The binder covers a mixed surface on a putative restriction endonuclease domain-containing protein from Bacillaceae: a helix bearing basic and aromatic residues, adjacent strands with exposed hydrophobic side chains, and a pair of aspartates at one edge. All structures and binding outcomes described here are computational predictions, not measurements.

The target sequence is: MAIPNEKEKYSYADYLTWNEGERLELIDGKIFNMSPIPSRRHQQVLRELSTAFSVFLREKDCEVFFAPFDVRLLADNKRDDDINNVVQPDLSIVCDKEKLDDKGCKGAPDMIIEILSPSSVKLDRWKKYQLYEKAGVHEYWIVDPINNSVEIHLLIDAQYKFQGVFTKDDTISVNLFPDFKLDLNRIFA

The starting design, a three-helix minibinder of 65 residues, is: KDWKAKVKALLAFIRQQIEAAEGKARENAKKLLAQVEQAVKESGGDYEKVFKDGQRKSKEWHDAR

Positions 1 to 65 below belong to the binder, and those above 100 to the target. Each trial mutates the reference, the best design so far, which is initially the starting design.

## Trial 1: K6A and E19F

In helix 1, K6A removes a lysine that hydrogen-bonds to target T167 and forms salt bridges with D169 and D170, while E19F replaces a glutamate that grazes V121 and K122. The variant is predicted to roughly keep the affinity of the reference, which stays unchanged. A6 still rests on T167, and F19 lies against V121. This added hydrophobic contact may offset the lost salt bridges.

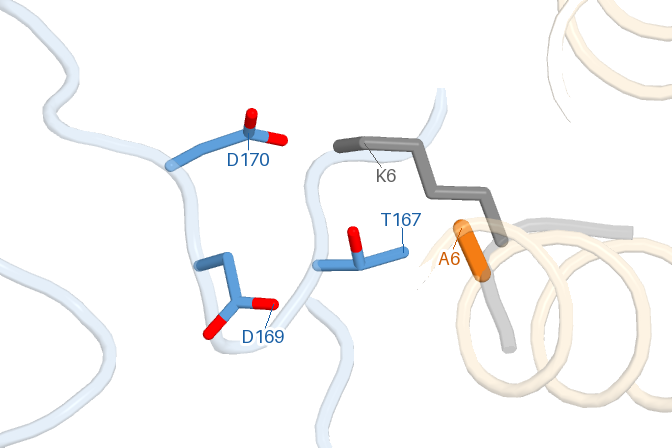
K6A beside T167, D169 and D170, with the old side chain gray, the new one orange and target residues blue. Throughout, dashed lines are the polar contacts of just the one model drawn; some don't hold up in repeat predictions, and the text doesn't count them.

## Trial 2: Q17D, A20S and A34K

Q17D and A20S alter helix 1, where Q17 lightly touches R125 and E151 and A20 sits against K122 and R125. A34K changes a helix 2 residue without stable target contact. Together they make a poorer predicted binder than the reference. D17 forms a salt bridge with R125, but S20 only brushes R125 and W126, and binder H62 loses its packing against Y129 and H153. The new charge pair apparently cannot repay these losses.

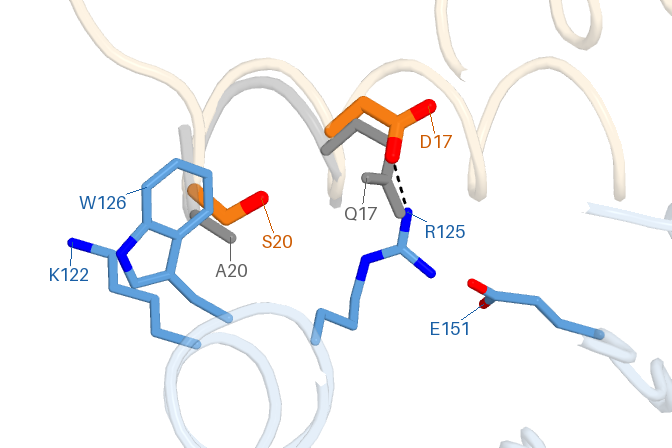
A20S and Q17D with target K122, R125, W126 and E151.

## Trial 3: A12V and F51L

A12V enlarges a helix 1 alanine lying against N147, and F51L shrinks a helix 3 residue that just reaches V165. Carrying both, the binder is expected to bind far worse than the reference. V12 barely meets D144 and N147, L51 has no lasting contact, and binder Q16 loses its hydrogen bond to D144. The branched valine may disturb the seating of helix 1, although F51L could also be responsible.

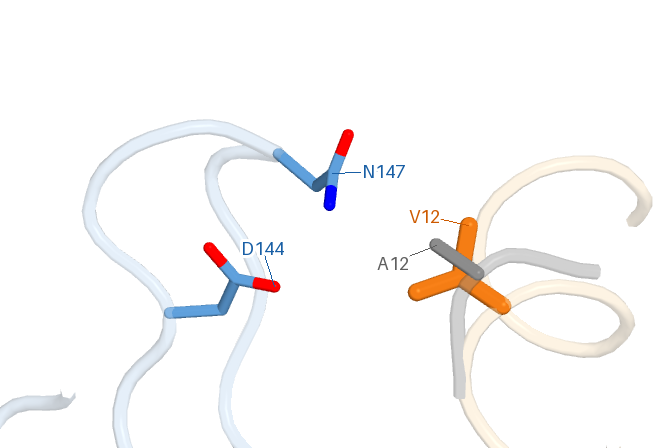
A12V with target D144 and N147.

## Trial 4: K6D and E19Q

K6D reverses the charge paired with D169 and D170, and E19Q neutralizes the glutamate near V121 and K122. With both in place, modelled binding is much weaker than for the reference. Q19 hydrogen-bonds to K122, and D6 keeps the bond to T167 but sits close to D169. Since alanine is tolerated here alongside E19F, repulsion between carboxylates is a plausible cause.

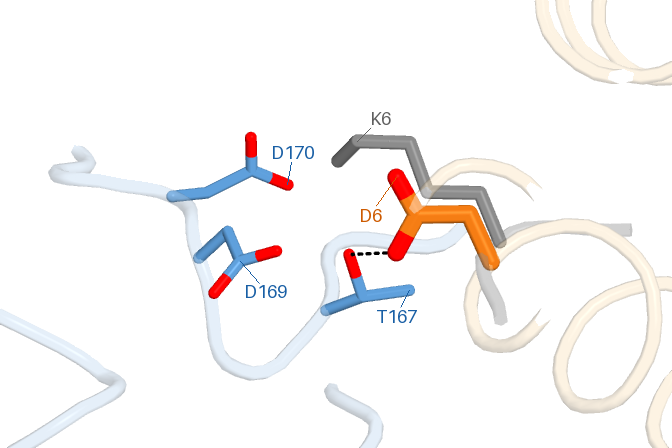
K6D with target T167, D169 and D170.

## Trial 5: D2N, A20K and Q55H

D2N changes a loop residue whose backbone bonds to D169, and A20K replaces the alanine against K122 and R125. Q55H alters a helix 3 glutamine that covers G164 and hydrogen-bonds to the V165 backbone. The variant is predicted to have about the affinity of the reference and is not carried forward. N2 and H55 reproduce the old contacts, which probably explains their tolerance. K20 reaches W126, perhaps balancing its proximity to the like-charged R125 and the contacts lost by binder A12 and Q16.

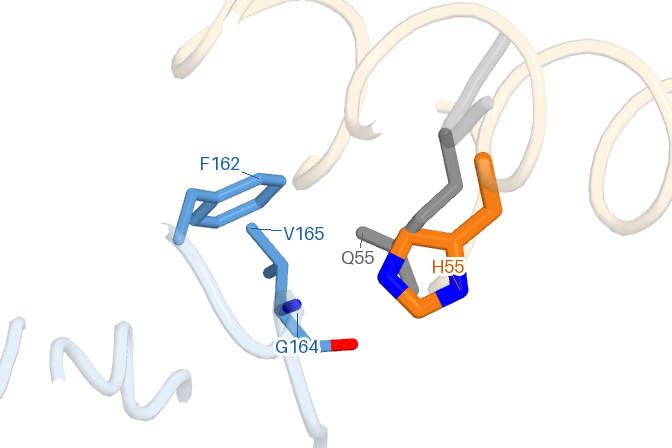
Q55H with target F162, G164 and V165.

## Trial 6: K1E, K6Y and A12T

K1E reverses the terminal lysine paired with D170, K6Y removes the other lysine serving the aspartates, and A12T enlarges the alanine on N147. Relative to the reference, they make a far poorer binder in the prediction. The pose shifts: E1 lies near the like-charged D169, Y6 rests on T167 and bonds to the K168 backbone, and T12 grazes R125. Lost charge complementarity likely contributes.

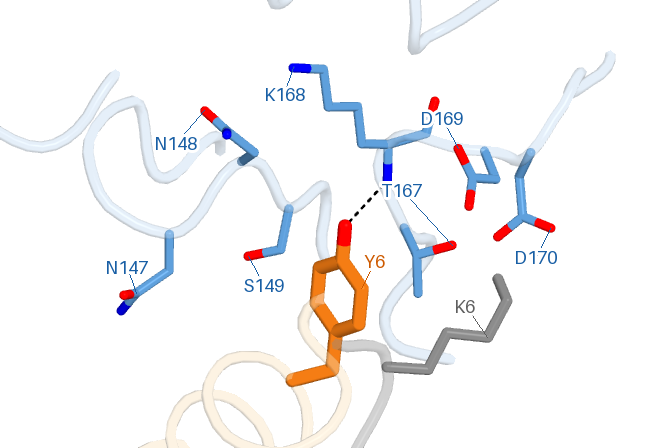
K6Y with nearby target residues, including T167, K168, D169 and D170.

## Trial 7: K6L, Q16E and E19T

K6L removes the lysine at the aspartate pair, and E19T replaces the glutamate near V121 and K122. Q16E charges a helix 1 glutamine that hydrogen-bonds to R125 and D144. Carrying these mutations, the binder is computed to bind far worse than the reference. L6 lies along V165, F166 and T167, E16 forms salt bridges with K122 and R125, and T19 skims W126. These gains seem insufficient, perhaps because leucine cannot pair with aspartates and a charged glutamate cannot donate a hydrogen bond to D144.

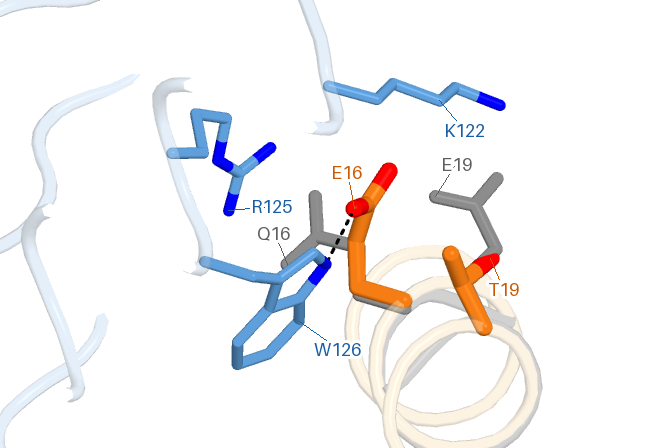
Q16E and E19T with target K122, R125 and W126, the old binder superimposed on the new pose.

## Trial 8: D2E, L10A and A20R

D2E lengthens the residue whose backbone bonds to D169, L10A trims a helix 1 leucine that grazes V165, and A20R replaces the alanine against K122 and R125. With these in place, predicted binding is much weaker than for the reference. E2 approaches D169, A10 makes no stable contact, and R20 lies on W126 close to R125. Binder K1 also loses its salt bridge. Like charges at both ends of the site may outweigh a new pairing of binder E19 with K122.

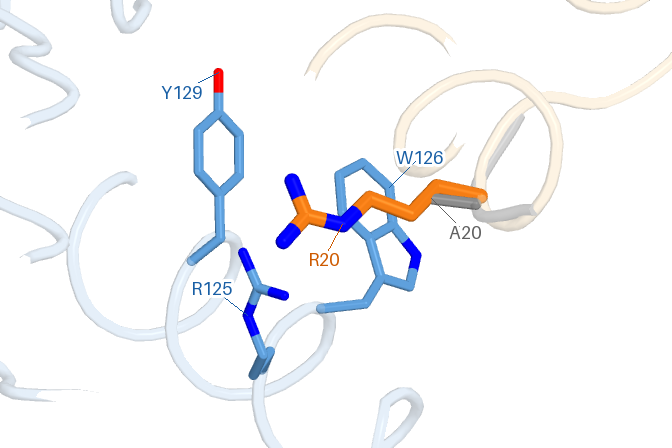
A20R with target R125, W126 and Y129, the old binder superimposed on the new pose.

## Trial 9: K6L, A9K and L10V

K6L replaces the lysine at the aspartates, and L10V shortens the leucine near V165. A9K puts a long, charged side chain where helix 1 lightly meets N147, S149, V165 and T167. The variant is predicted to lose much of the reference's affinity. No reliable bound arrangement emerges, so contacts cannot explain the result, though crowding at position 9 is one possibility.

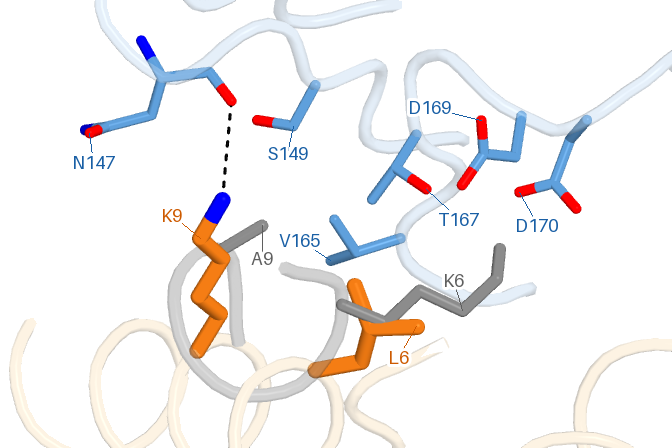
K6L and A9K with target N147, S149, V165, T167, D169 and D170.

## Trial 10: K6A and Q55A

K6A truncates the lysine engaging T167, D169 and D170, and Q55A truncates the glutamine on G164 and V165. The pair is expected to make a far poorer binder than the reference. The binder cannot be placed with confidence. Because K6A is tolerated in trial 1, suspicion falls on Q55A or on the removal of both polar anchors together, although the absence of F19 could also matter.

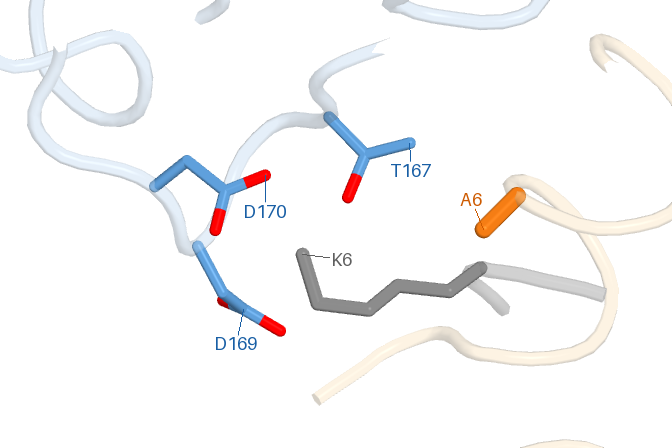
K6A with target T167, D169 and D170.

## Trial 11: D2T, F13L and A20R

D2T alters the loop bonded to D169, and A20R replaces the alanine on K122 and R125. F13L removes a helix 1 ring seated among R125, E151, F162 and V165. Carrying all three, the binder is modelled to bind far worse than the reference. T2 hydrogen-bonds to D169 and R20 pairs with E151, but L13 retains only E151 and F162, and binder K1 loses its salt bridge. Leucine probably underfills the site, though A20R, present in trial 8 as well, may share the blame.

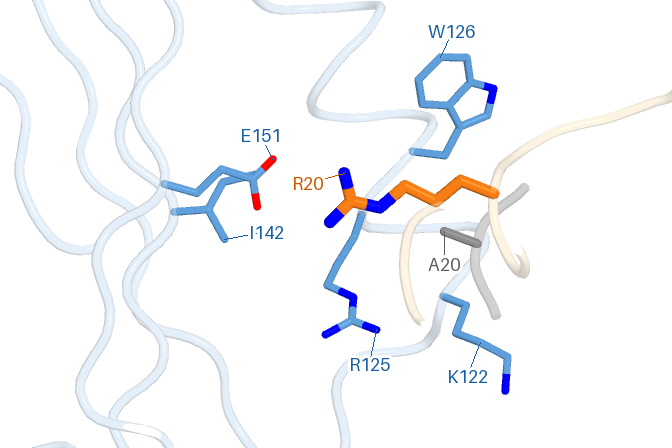
A20R with target K122, R125, W126, I142 and E151.

## Trial 12: A20S, A25T and R65M

A20S adds a hydroxyl beside K122 and R125, A25T changes a helix 2 residue without stable target contact, and R65M replaces the terminal arginine resting on Y129. With these in place, predicted binding is stronger, and the variant becomes the reference. M65 lies against W126, S20 brushes R125 and W126, and T25 remains unengaged. Methionine covering the tryptophan ring may supply the gain, but no mutation is isolated, and A20S also appears in the poorer variant of trial 2.

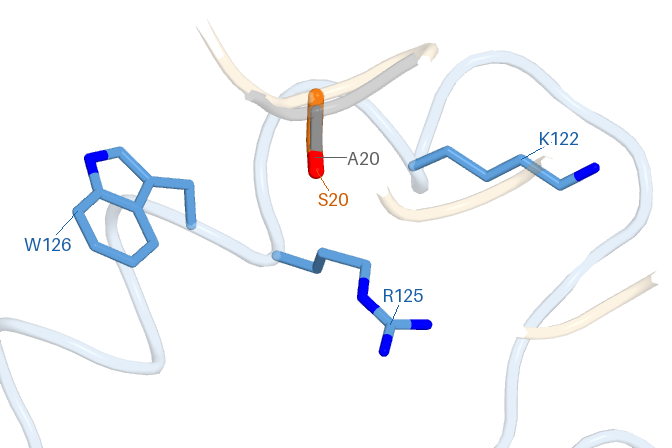
A20S with target K122, R125 and W126.

## Trial 13: A12S, H62R and D63S

A12S changes the alanine on N147. In helix 3, H62R replaces a histidine that hydrogen-bonds to Y129 and nestles among Y129, H153 and F162, while D63S alters a marginal neighbour of K161. The variant is predicted to lose affinity relative to the new reference. R62 gains a salt bridge with E133 but leaves H153, and both serines make only slight contact. Binder M65 loses W126, and Q16 its bond to D144. These losses suggest that a ring fits position 62 better, though the serines may contribute.

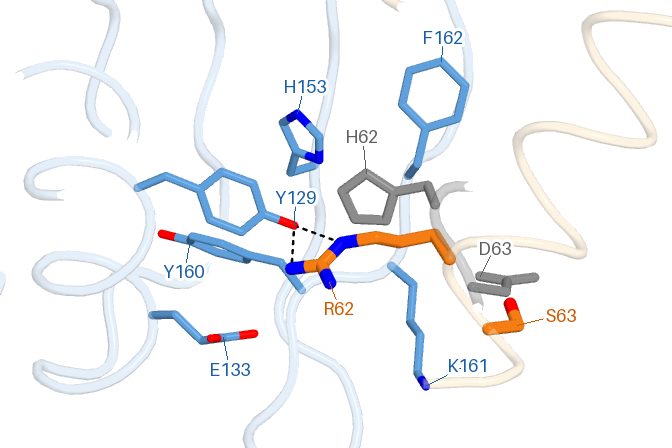
H62R and D63S with target Y129, E133, H153, Y160, K161 and F162.

## Trial 14: H62F and M65R

H62F exchanges the histidine among Y129, H153 and F162 for a nonpolar ring, and M65R restores arginine in place of the methionine on W126. Carrying both, the binder is predicted to bind better than the reference and replaces it. F62 gives up the hydrogen bond but contacts W126, Y129, H153, Y160 and F162. R65 lies on W126, pairs with E133 and bonds to the Y160 backbone. Binder Q17 now hydrogen-bonds to W126 and Y129, and T25 meets W126. Phenylalanine probably fills the aromatic cluster more fully and may help position R65, which lacks these contacts in the starting design.

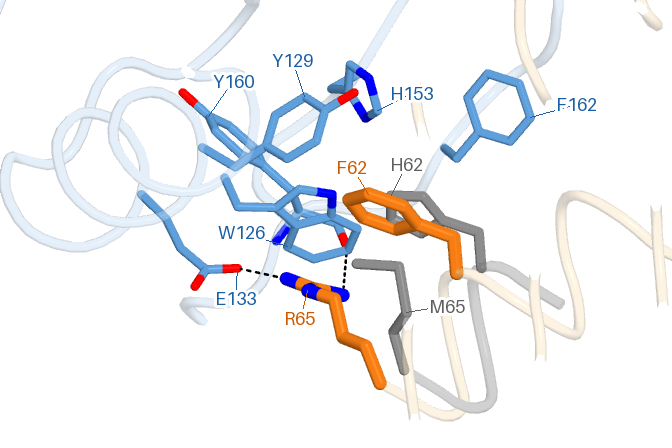
H62F and M65R with target W126, Y129, E133, H153, Y160 and F162.

## Trial 15: K6S and L10R

K6S shortens the lysine bound to T167, D169 and D170, and L10R replaces the leucine bordering V165. With both in place, computed binding is much weaker than for the reference. No dependable pose is available to show why, but lost salt bridges and a bulky charge beside a hydrophobic residue are both plausible causes.

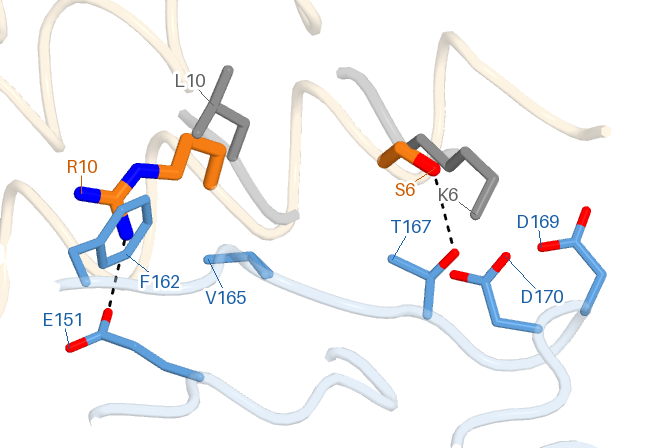
K6S and L10R with target E151, F162, V165, T167, D169 and D170.

## The resulting design

The best design is that of trial 14, which differs from the start by A20S, A25T and H62F. Its interface is modelled with confidence, and it is predicted to bind far better than the starting design.

Its sequence is: KDWKAKVKALLAFIRQQIESAEGKTRENAKKLLAQVEQAVKESGGDYEKVFKDGQRKSKEWFDAR

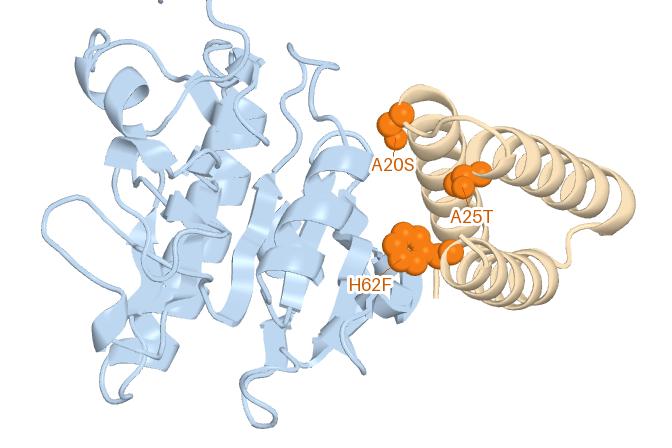
The final complex, with the target pale blue, the binder pale orange and side chains that differ from the start as orange spheres.

The predictions favor two aromatic anchors on the binder: F13 against target E151, F162 and V165, and F62 within the cluster around Y129. Near target W126, they favor a small residue such as serine at 20, accompanied by Q17, T25 and an R65 that also reaches E133. Polar contacts complete the interface, with lysines at 1 and 6 facing the aspartate pair, a neutral amide at 16 linking R125 and D144, and glutamine or histidine at 55 bonding to the V165 backbone.

Because mutations come in combinations, the cautions are less certain individually. The predictions disfavor new acidic residues facing D169 and D170, branched residues at 12, arginine at 20, long basic side chains at 9 or 10, and smaller side chains at 13 or 55. Added salt bridges do not rescue the variants that give up established packing.